Client: The target is a nuclear transport factor 2 family protein from Bacteroidota.
Target sequence: MKKICLFLLLIVAIFSGYSQDSETSDEQQIKNVINLFFKSLETRDTVLMKQTTMVEAQIWRRRNYKQPVEVDMRFSKDDLPLMPTDPKITEIPTRVDVLAGEGIAVAYAPYNLWEDGEFSHCGIDVFTLFEINGHWKIVSTAYTVERENCDESTGEN
Starting design, a 64-residue minibinder: DEYFDALDPLDEEEYQRLLKAMAALYKRVNANPNASEADKKKLKRYKRQAKRHQLRQQLKQQQQ

A model of the two together, with the target as the first chain:
């Protein structure tokens, strides 16, 4: 019984050690970059958009509410001159799950989106990021668009 | 009424549907002295979306 108790304590210590890396410094930096990207949409700030996102970044859209489903692509640089004409976009993720290593990251962020305070749609954002010259930047986005069964939460869980 | 995503380009079919929806809404707002604030706001939103589409097309022509 004492040997079994010692073995169980050792196992608990190992699992506790593995659990202590739930959020790294890179993960915090990546989440901050993504938050600043969302802020750039809300404030229509092209300088902030370019700080967070490569101008050559691809933006892939999958419109799930279309029959058949529609997929298209554009570049971030194609949207930049249009941003002053955008409505106020409030995009709020319900969570941001990050996997990072070796100068690359992916972020998975289910979201709700409001335009000028009116609910518009929800979906899932997927961001690909590189670490470039000591800074994390978005090099592509892919997202889905849903018009039904949105929870419309502000993500405060 | 039709859904038009504010951030994304419209294809030609979507743009034509936007123009039709905007024209119908314009007539409804101008014909009703008690037009709702919701209808007036939607009309303003459609006008913005149409202008954004036109600007996007102009910028594509300049890139060529």
């Amino acid at each position: 019984m004492k040997k079994i108790c010692l073995f169980l304590l050792l196992i608990v210590a190992i699992f506790s050690g593995y659990s202590q890396d739930s959020e790294t410094s890179d993960e915090q930096q990546i989440k901050n970059v993504i938050n600043l990207f969302f802020k750039s949409l809300e404030t229509r700030d092209t300088v902030l958009m370019k700080q967070t996102t490569m101008v050559e970044a691809q933006i892939w859209r999958r419109r799930n509410y279309k029959q058949p489903v529609e997929v298209d692509m554009r570049f971030s640089k194609d949207d930049l001159p249009l941003m002053p004409t955008d409505p106020k976009i409030t995009e709020i993720p319900t969570r941001v799950d990050v996997l990072a290593g070796e100068g690359i990251a992916v972020a998975y962020a289910p979201y709700n989106l409001w335009e000028d305070g009116e609910f518009s749609h929800c979906g899932i954002d997927v961001f690909t990021l590189f670490e470039i010259n000591g800074h994390w930047k978005i090099v592509s986005t892919a997202y889905t668009v849903e018009r039904e069964n949105c929870d419309e939460s502000t993500g405060e869980n | 009424d039709e859904y038009f995503d504010a951030l994304d380009p419209l294809d030609e079919e979507e743009y034509q549907r936007l123009l039709k929806a905007m024209a119908a809404l314009y007539k409804r707002v101008n014909a009703n002295p008690n037009a709702s604030e919701a209808d007036k706001k939607k009309l303003k939103r459609y006008k913005r979306q149409a202008k954004r589409h036109q600007l996007r097309q102009q910028l594509k022509q300049q890139q060529q």
All structures and outcomes here are computed, so a better or worse result means a predicted change in binding, not a measured one. Take R48V first, which swaps a long, positively charged side chain on the binder's second helix for a short, nonpolar one. How does it fare?

Consultant: R48V is predicted to be harmless: it scores level with the starting design, which therefore stays the best design so far. The model can't settle on a placement for the starting design, so Arg48 has no dependable contacts to compare. In the new design, Val48 makes only light contact with the target's Thr85. That is too little to explain much either way.

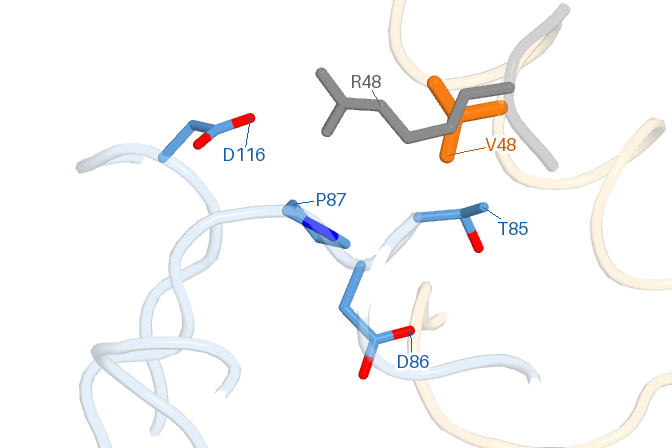
Close-up of R48V, with the old side chain in gray, the new one in orange and the target's Thr85, Asp86, Pro87 and Asp116 in blue. Here and below, any dashes link polar atoms that lie close in one sampled model; the text counts only contacts that most of the models share.

Client: Next come D5N, in the loop near the binder's start, and E14L, on its first helix. Both edits remove a negative charge. What happens?

Consultant: The pair scores below the best design so far, and neither edit is kept. Neither the old design nor the new one has a trustworthy placement, so no contact at Asn5 or Leu14 can be read. Losing two acids may matter, but the contacts can't show it, and the pair doesn't say which edit does the harm.

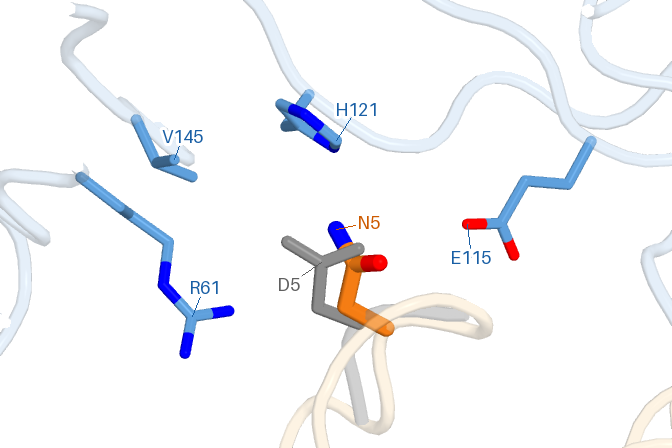
Close-up of D5N, with the target's Arg61, Glu115, His121 and Val145.

Client: What about P9R with R48L? One puts a charged side chain in the loop, and the other puts a nonpolar one on the second helix.

Consultant: Together they are predicted to be harmful, so the starting design still leads. Again the model places neither version reliably. Leu48 is nonpolar like Val48, which scores level, but here it comes with Arg9, so the blame can't be assigned.

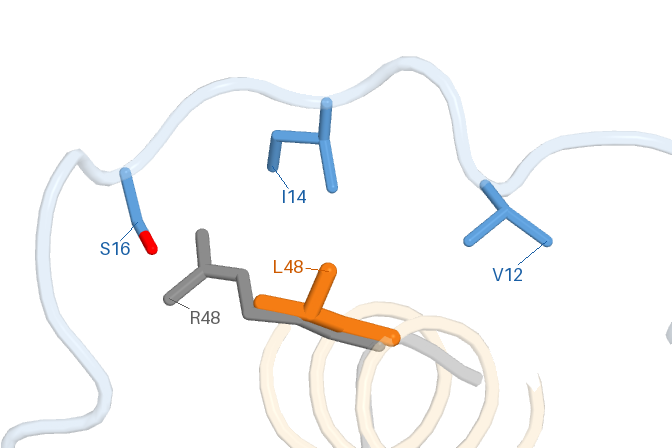
Close-up of R48L, with the old binder laid onto the new pose and the target's Val12, Ile14 and Ser16.

Client: And R48M with R52M? That turns two arginines on the second helix into methionines, which are flexible and uncharged.

Consultant: This design also scores below the best design so far and is set aside. With no reliable placement before or after, the lost contacts, if any, stay unknown. The binder gives up two positive charges at once, and nothing here separates position 48 from position 52.

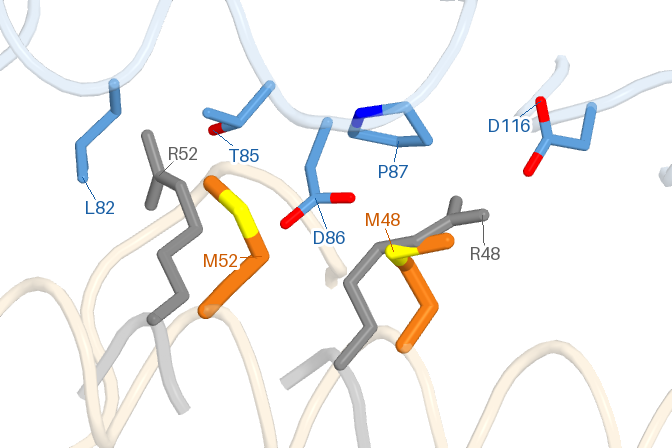
Close-up of R52M and R48M, with the target's Leu82, Thr85, Asp86, Pro87 and Asp116.

Client: Now Y3L and L55S. The first replaces an aromatic loop residue with an aliphatic one, and the second puts a small polar residue on the second helix.

Consultant: Predicted to be harmful as a pair, they are not carried forward. The placement remains unsettled, so there are no contacts to explain the drop. One edit removes an aromatic ring and the other removes nonpolar bulk, and either could contribute.

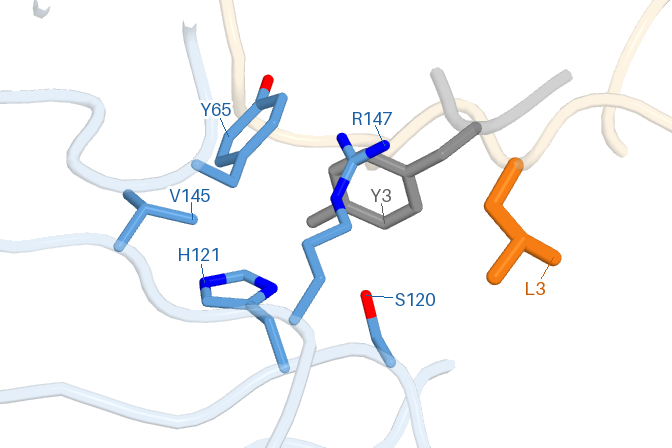
Close-up of Y3L, with the target's Tyr65, Ser120, His121, Val145 and Arg147.

Client: Suppose position 55 stays nonpolar, with L55I, while E14N takes the charge off the first helix. Is that gentler?

Consultant: It still scores below the best design so far, and the starting design stays in place. The contacts offer no explanation, because neither design is placed with confidence. Isoleucine is close to leucine in size and character, but that alone doesn't make Asn14 the culprit.

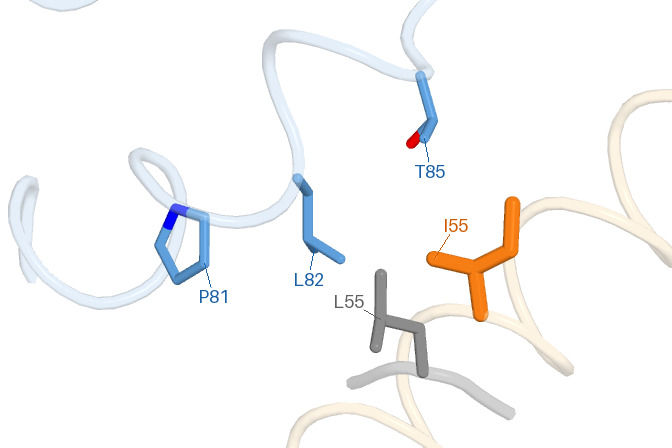
Close-up of L55I, with the target's Pro81, Leu82 and Thr85.

Client: D8G strips a loop aspartate down to glycine, and R48K exchanges one positive side chain for another. What do they do together?

Consultant: They score far above the best design so far, and both edits are kept. The model now settles on a placement. Gly8 lies in light contact with the target's Arg61, Arg74 and Tyr143, while Lys48 forms a salt bridge with the target's Asp116. Opposite charges suit each other there, but Arg48 is positive too, so charge alone doesn't explain the gain. Nor can it be divided between the two edits.

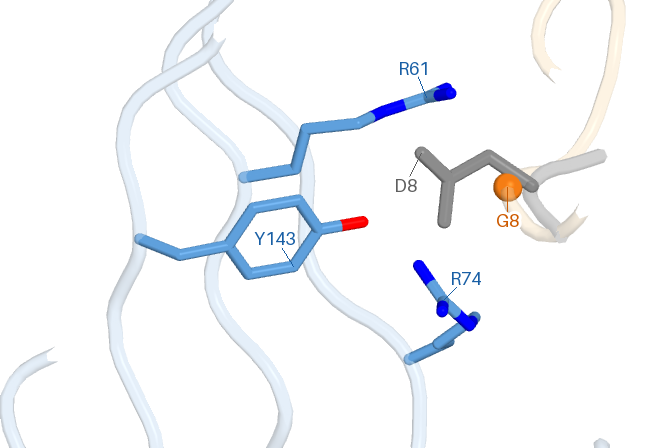
Close-up of D8G, with the target's Arg61, Arg74 and Tyr143.

Client: From that design, try K41R and R56F, both on the second helix. One keeps its positive charge and the other trades it for an aromatic ring.

Consultant: The pair is predicted to be very harmful, and the previous design stays the best. Lys41 has a salt bridge with the target's Glu118, but Arg41 holds no steady contact. Arg56 pairs with Asp79 and rests against Leu82, despite sitting near the like-charged Arg74. Phe56 keeps only Leu82. A new hydrogen bond from the backbone of the binder's Leu7 to Arg74 doesn't make up for this. Losing both salt bridges probably hurts, though the edits aren't tested apart.

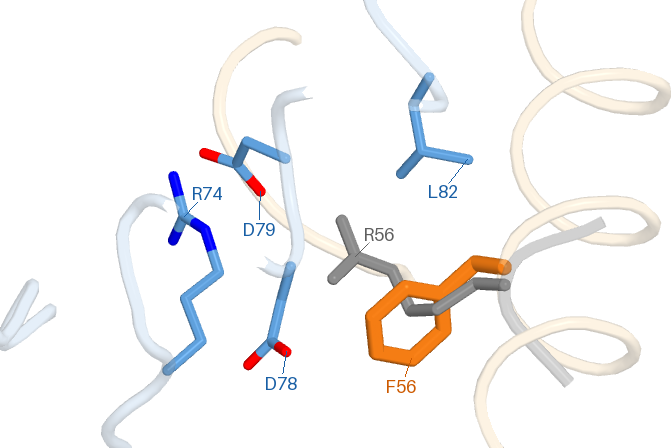
Close-up of R56F, with the target's Arg74, Asp78, Asp79 and Leu82.

Client: P9L, then, on its own. It swaps a rigid loop residue for a flexible nonpolar one.

Consultant: This edit scores below the best design so far and is dropped. Pro9 makes a backbone hydrogen bond to the target's Arg61 and lies against Arg74. Leu9 keeps both contacts and also touches Arg61 with its side chain. Elsewhere, the binder's Arg52 gains contact with Asp86, while its Leu59 loses Pro81. The local contacts don't account for the drop; proline's stiffness may help hold the loop, but that is only an inference.

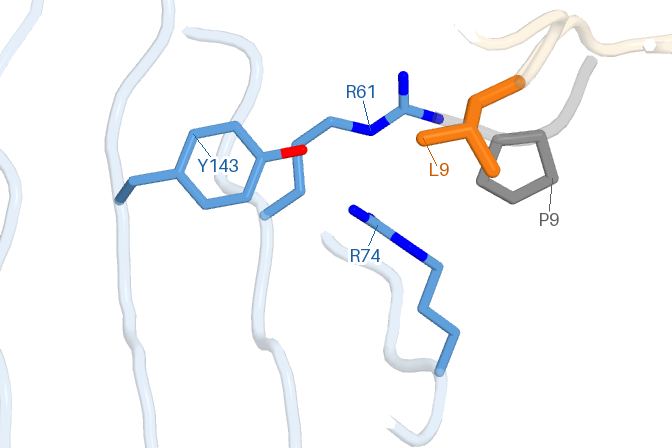
Close-up of P9L, with the target's Arg61, Arg74 and Tyr143.

Client: What does D5E do? It keeps the negative charge in the loop but makes the side chain longer.

Consultant: It is predicted to be helpful, and the edit joins the best design so far. Asp5 has a salt bridge with the target's Arg61. Glu5 pairs with both Arg61 and Arg63, forms a hydrogen bond with Tyr65, and rests against Tyr65 and Val145. The likely reason is reach: the same charge on a longer side chain meets more of the target. As this is a single edit, the gain belongs to it.

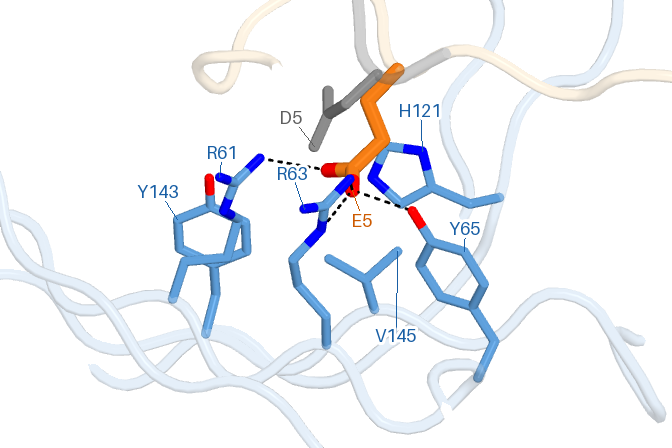
Close-up of D5E, with the target's Arg61, Arg63, Tyr65, His121, Tyr143 and Val145.

Client: Next, A6D adds a charge beside Glu5, and L59F puts an aromatic ring on the second helix.

Consultant: The two together score below the best design so far, so neither is carried forward. Ala6 sits against the target's Glu115; Asp6 instead forms a salt bridge with Arg61 and a hydrogen bond with Tyr143. Phe59 touches the same Pro81 and Leu82 as Leu59 does. On contacts alone this looks no poorer, so the drop goes unexplained. An added salt bridge doesn't guarantee a better prediction.

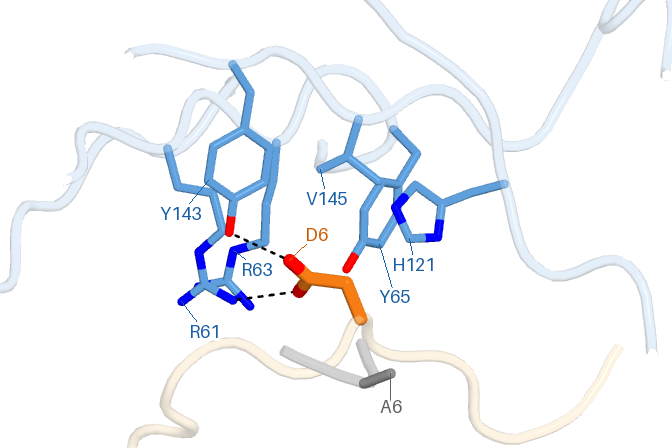
Close-up of A6D, with the old binder laid onto the new pose and the target's Arg61, Arg63, Tyr65, His121, Tyr143 and Val145.

Client: How about E5D, which shortens the acid again, with R52Q, which removes a positive charge from the second helix?

Consultant: Predicted to be harmful, this pair leaves the best design unchanged. Asp5 keeps the salt bridge with Arg61 but loses Arg63, Tyr65 and Val145. Arg52 has a salt bridge with the target's Asp86, whereas Gln52 only lies against Leu82. The binder's Leu7 gains a backbone hydrogen bond to Arg61 and contact with Tyr143, and its Asp11 pairs with Lys66, while Leu59 loses Leu82. The shorter acid fits the earlier D5E result, but Gln52 may share the blame.

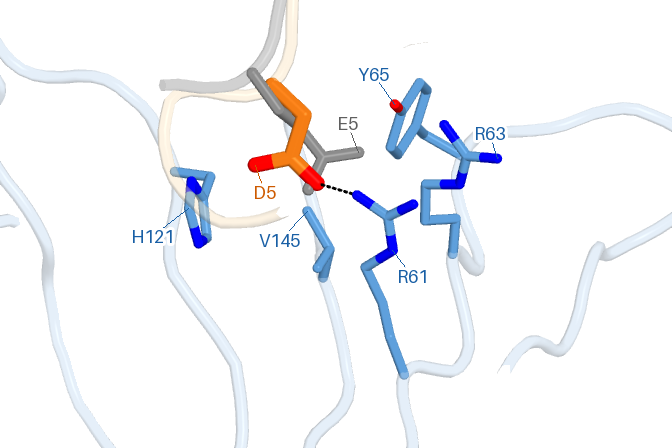
Close-up of E5D, with the target's Arg61, Arg63, Tyr65, His121 and Val145.

Client: Then R52Y by itself: an aromatic side chain in place of the arginine.

Consultant: It scores far below the best design so far and goes no further. Tyr52 rests against the target's Leu82 and Asp86, but the salt bridge with Asp86 is gone. The binder's Leu7 also loses Ile89 and its Arg45 loses contact with Glu115, while Pro9 gains Arg61. The likeliest reason is that tyrosine offers no positive charge to answer the aspartate.

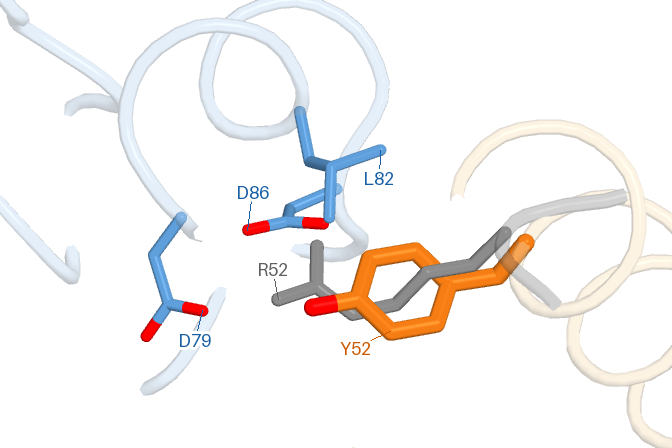
Close-up of R52Y, with the target's Asp79, Leu82 and Asp86.

Client: What if E5P and G8D move the loop's negative charge from position 5 to position 8?

Consultant: That pair is predicted to be harmful and is not kept. Pro5 has only slight contact with Glu115, giving up everything Glu5 holds. Asp8 does form salt bridges with Arg61 and Arg74, and a hydrogen bond with Tyr143. Nearby, the binder's Ala6 and Leu7 gain backbone hydrogen bonds to Glu115, and Ala6 shifts its side-chain contact from Glu115 to Pro87. Tyr3 loses Ser120 and Arg45 loses Glu115. It seems the charge at position 8 doesn't replace Glu5, though the edits come together.

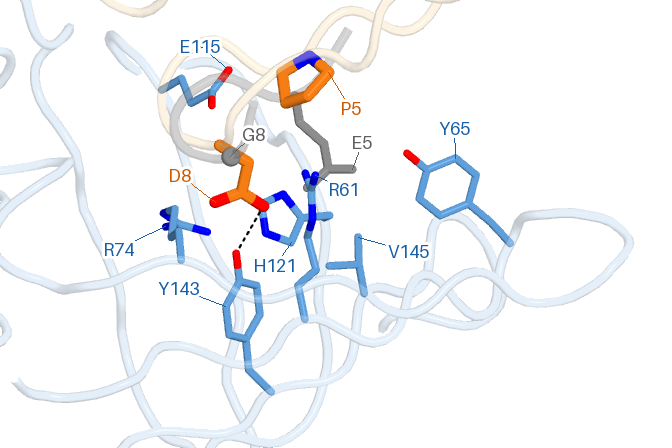
Close-up of G8D and E5P, with the target's Arg61, Tyr65, Arg74, Glu115, His121, Tyr143 and Val145.

Client: L59A cuts a second-helix leucine down to a small stub. Does that matter?

Consultant: Yes: the edit scores below the best design so far, and Leu59 stays. Leu59 lies against the target's Pro81 and Leu82, while Ala59 holds no steady contact. New contacts from the binder's Ala6 and Pro9 don't offset that, and Arg45 loses Glu115. Alanine is probably too small to cover this nonpolar patch.

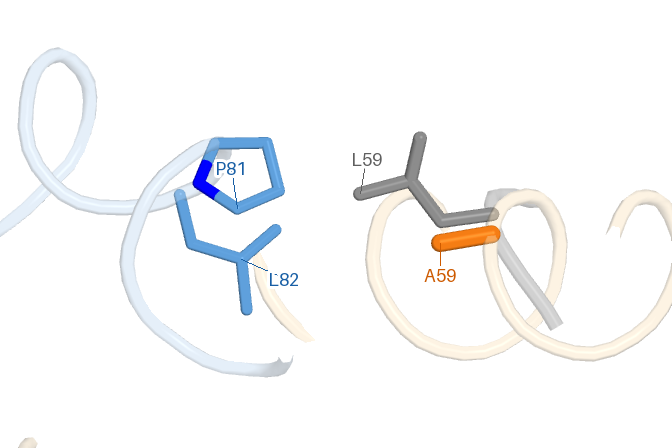
Close-up of L59A, with the target's Pro81 and Leu82.

Client: A6P stiffens the loop, and Q49H puts a ring on the second helix. How do they do?

Consultant: Together they score above the best design so far, and both are kept. Ala6 touches only Glu115, while Pro6 rests against Ile89, Glu115, Ser120 and His121. Gln49 has faint contact with Glu115; His49 forms a hydrogen bond with it. The binder's Lys48 and Lys51 also gain Pro87 and Thr85, though Leu59 loses Leu82. The broader contact at position 6 is a plausible reason, but the credit is shared.

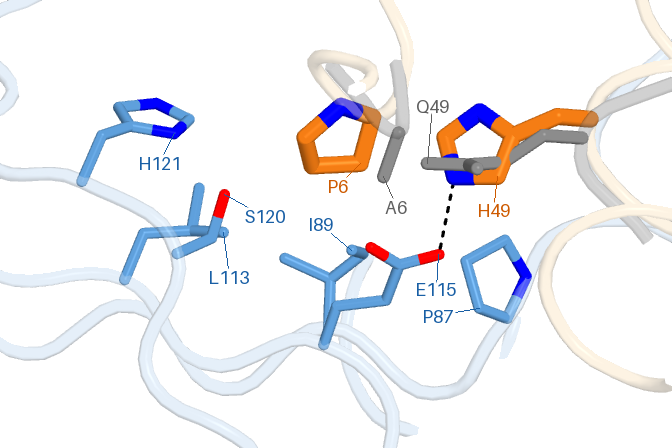
Close-up of A6P and Q49H, with the target's Pro87, Ile89, Leu113, Glu115, Ser120 and His121.

Client: Now Y3Q in the loop and Y26E on the first helix, each replacing an aromatic ring with a polar side chain.

Consultant: The pair is predicted to be very harmful, and the best design stands. Tyr3 lies against the target's Tyr65, Ser120 and Arg147 and hydrogen-bonds with Ser120 and His121; Gln3 holds nothing steadily. Position 26 has no steady contact before or after. The whole pose shifts: Glu5 loses its salt bridges with Arg61 and Arg63 and its hydrogen bond with Tyr65, while Leu7 moves against Tyr65, Val145 and Arg147. Losing the ring at position 3 probably matters, but Glu26 can't be cleared.

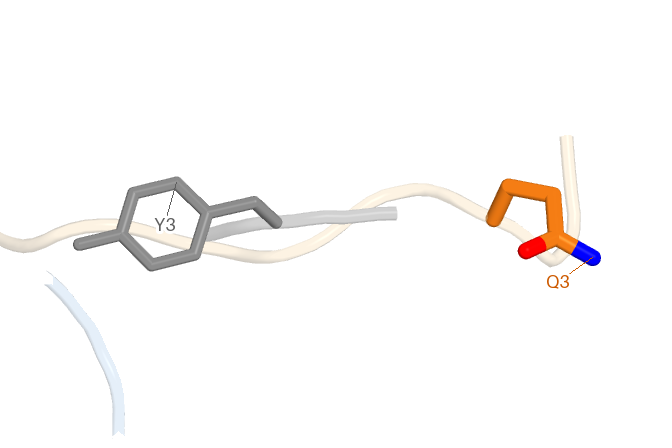
Close-up of Y3Q, with the old binder laid onto the new pose and no target residue close enough to be drawn.

Client: Which design ends up best overall?

Consultant: The one carrying D5E, A6P, D8G, R48K and Q49H. It scores far above the starting design, and its predicted interface is confident.
Final design: DEYFEPLGPLDEEEYQRLLKAMAALYKRVNANPNASEADKKKLKRYKKHAKRHQLRQQLKQQQQ

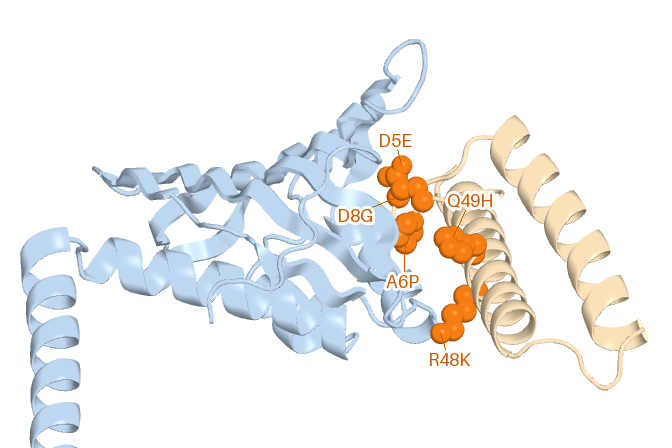
The whole final complex, with the target in pale blue, the binder in pale orange and the side chains that differ from the start as orange spheres.

Client: So what does this target want from a binder?

Consultant: The predictions favor matching charge to two different regions. Around the target's Arg61 and Arg63, they favor an acid at position 5, and glutamate over the shorter aspartate. Glu14 also pairs with Arg63 and Lys66 in the final design, and both designs that replace it score lower, though always alongside another edit.

The target's acidic side, with Asp79, Asp86 and Asp116, suits positive side chains on the second helix. Arg52 has the clearest support, since tyrosine alone is very harmful there. Arg56 and Lys48 fit the same pattern, but their evidence comes from paired edits.

Between the charges, Leu59 supplies nonpolar bulk against Pro81, and alanine is too little. In the loop, Tyr3 appears to need its ring, proline is favored over leucine at position 9, and proline at position 6 looks promising, with its credit shared with His49.

What to avoid is losing the charge at position 52, trimming position 59, or counting salt bridges as if each were a gain. Asp6 and Asp8 both form them, in designs that still score lower.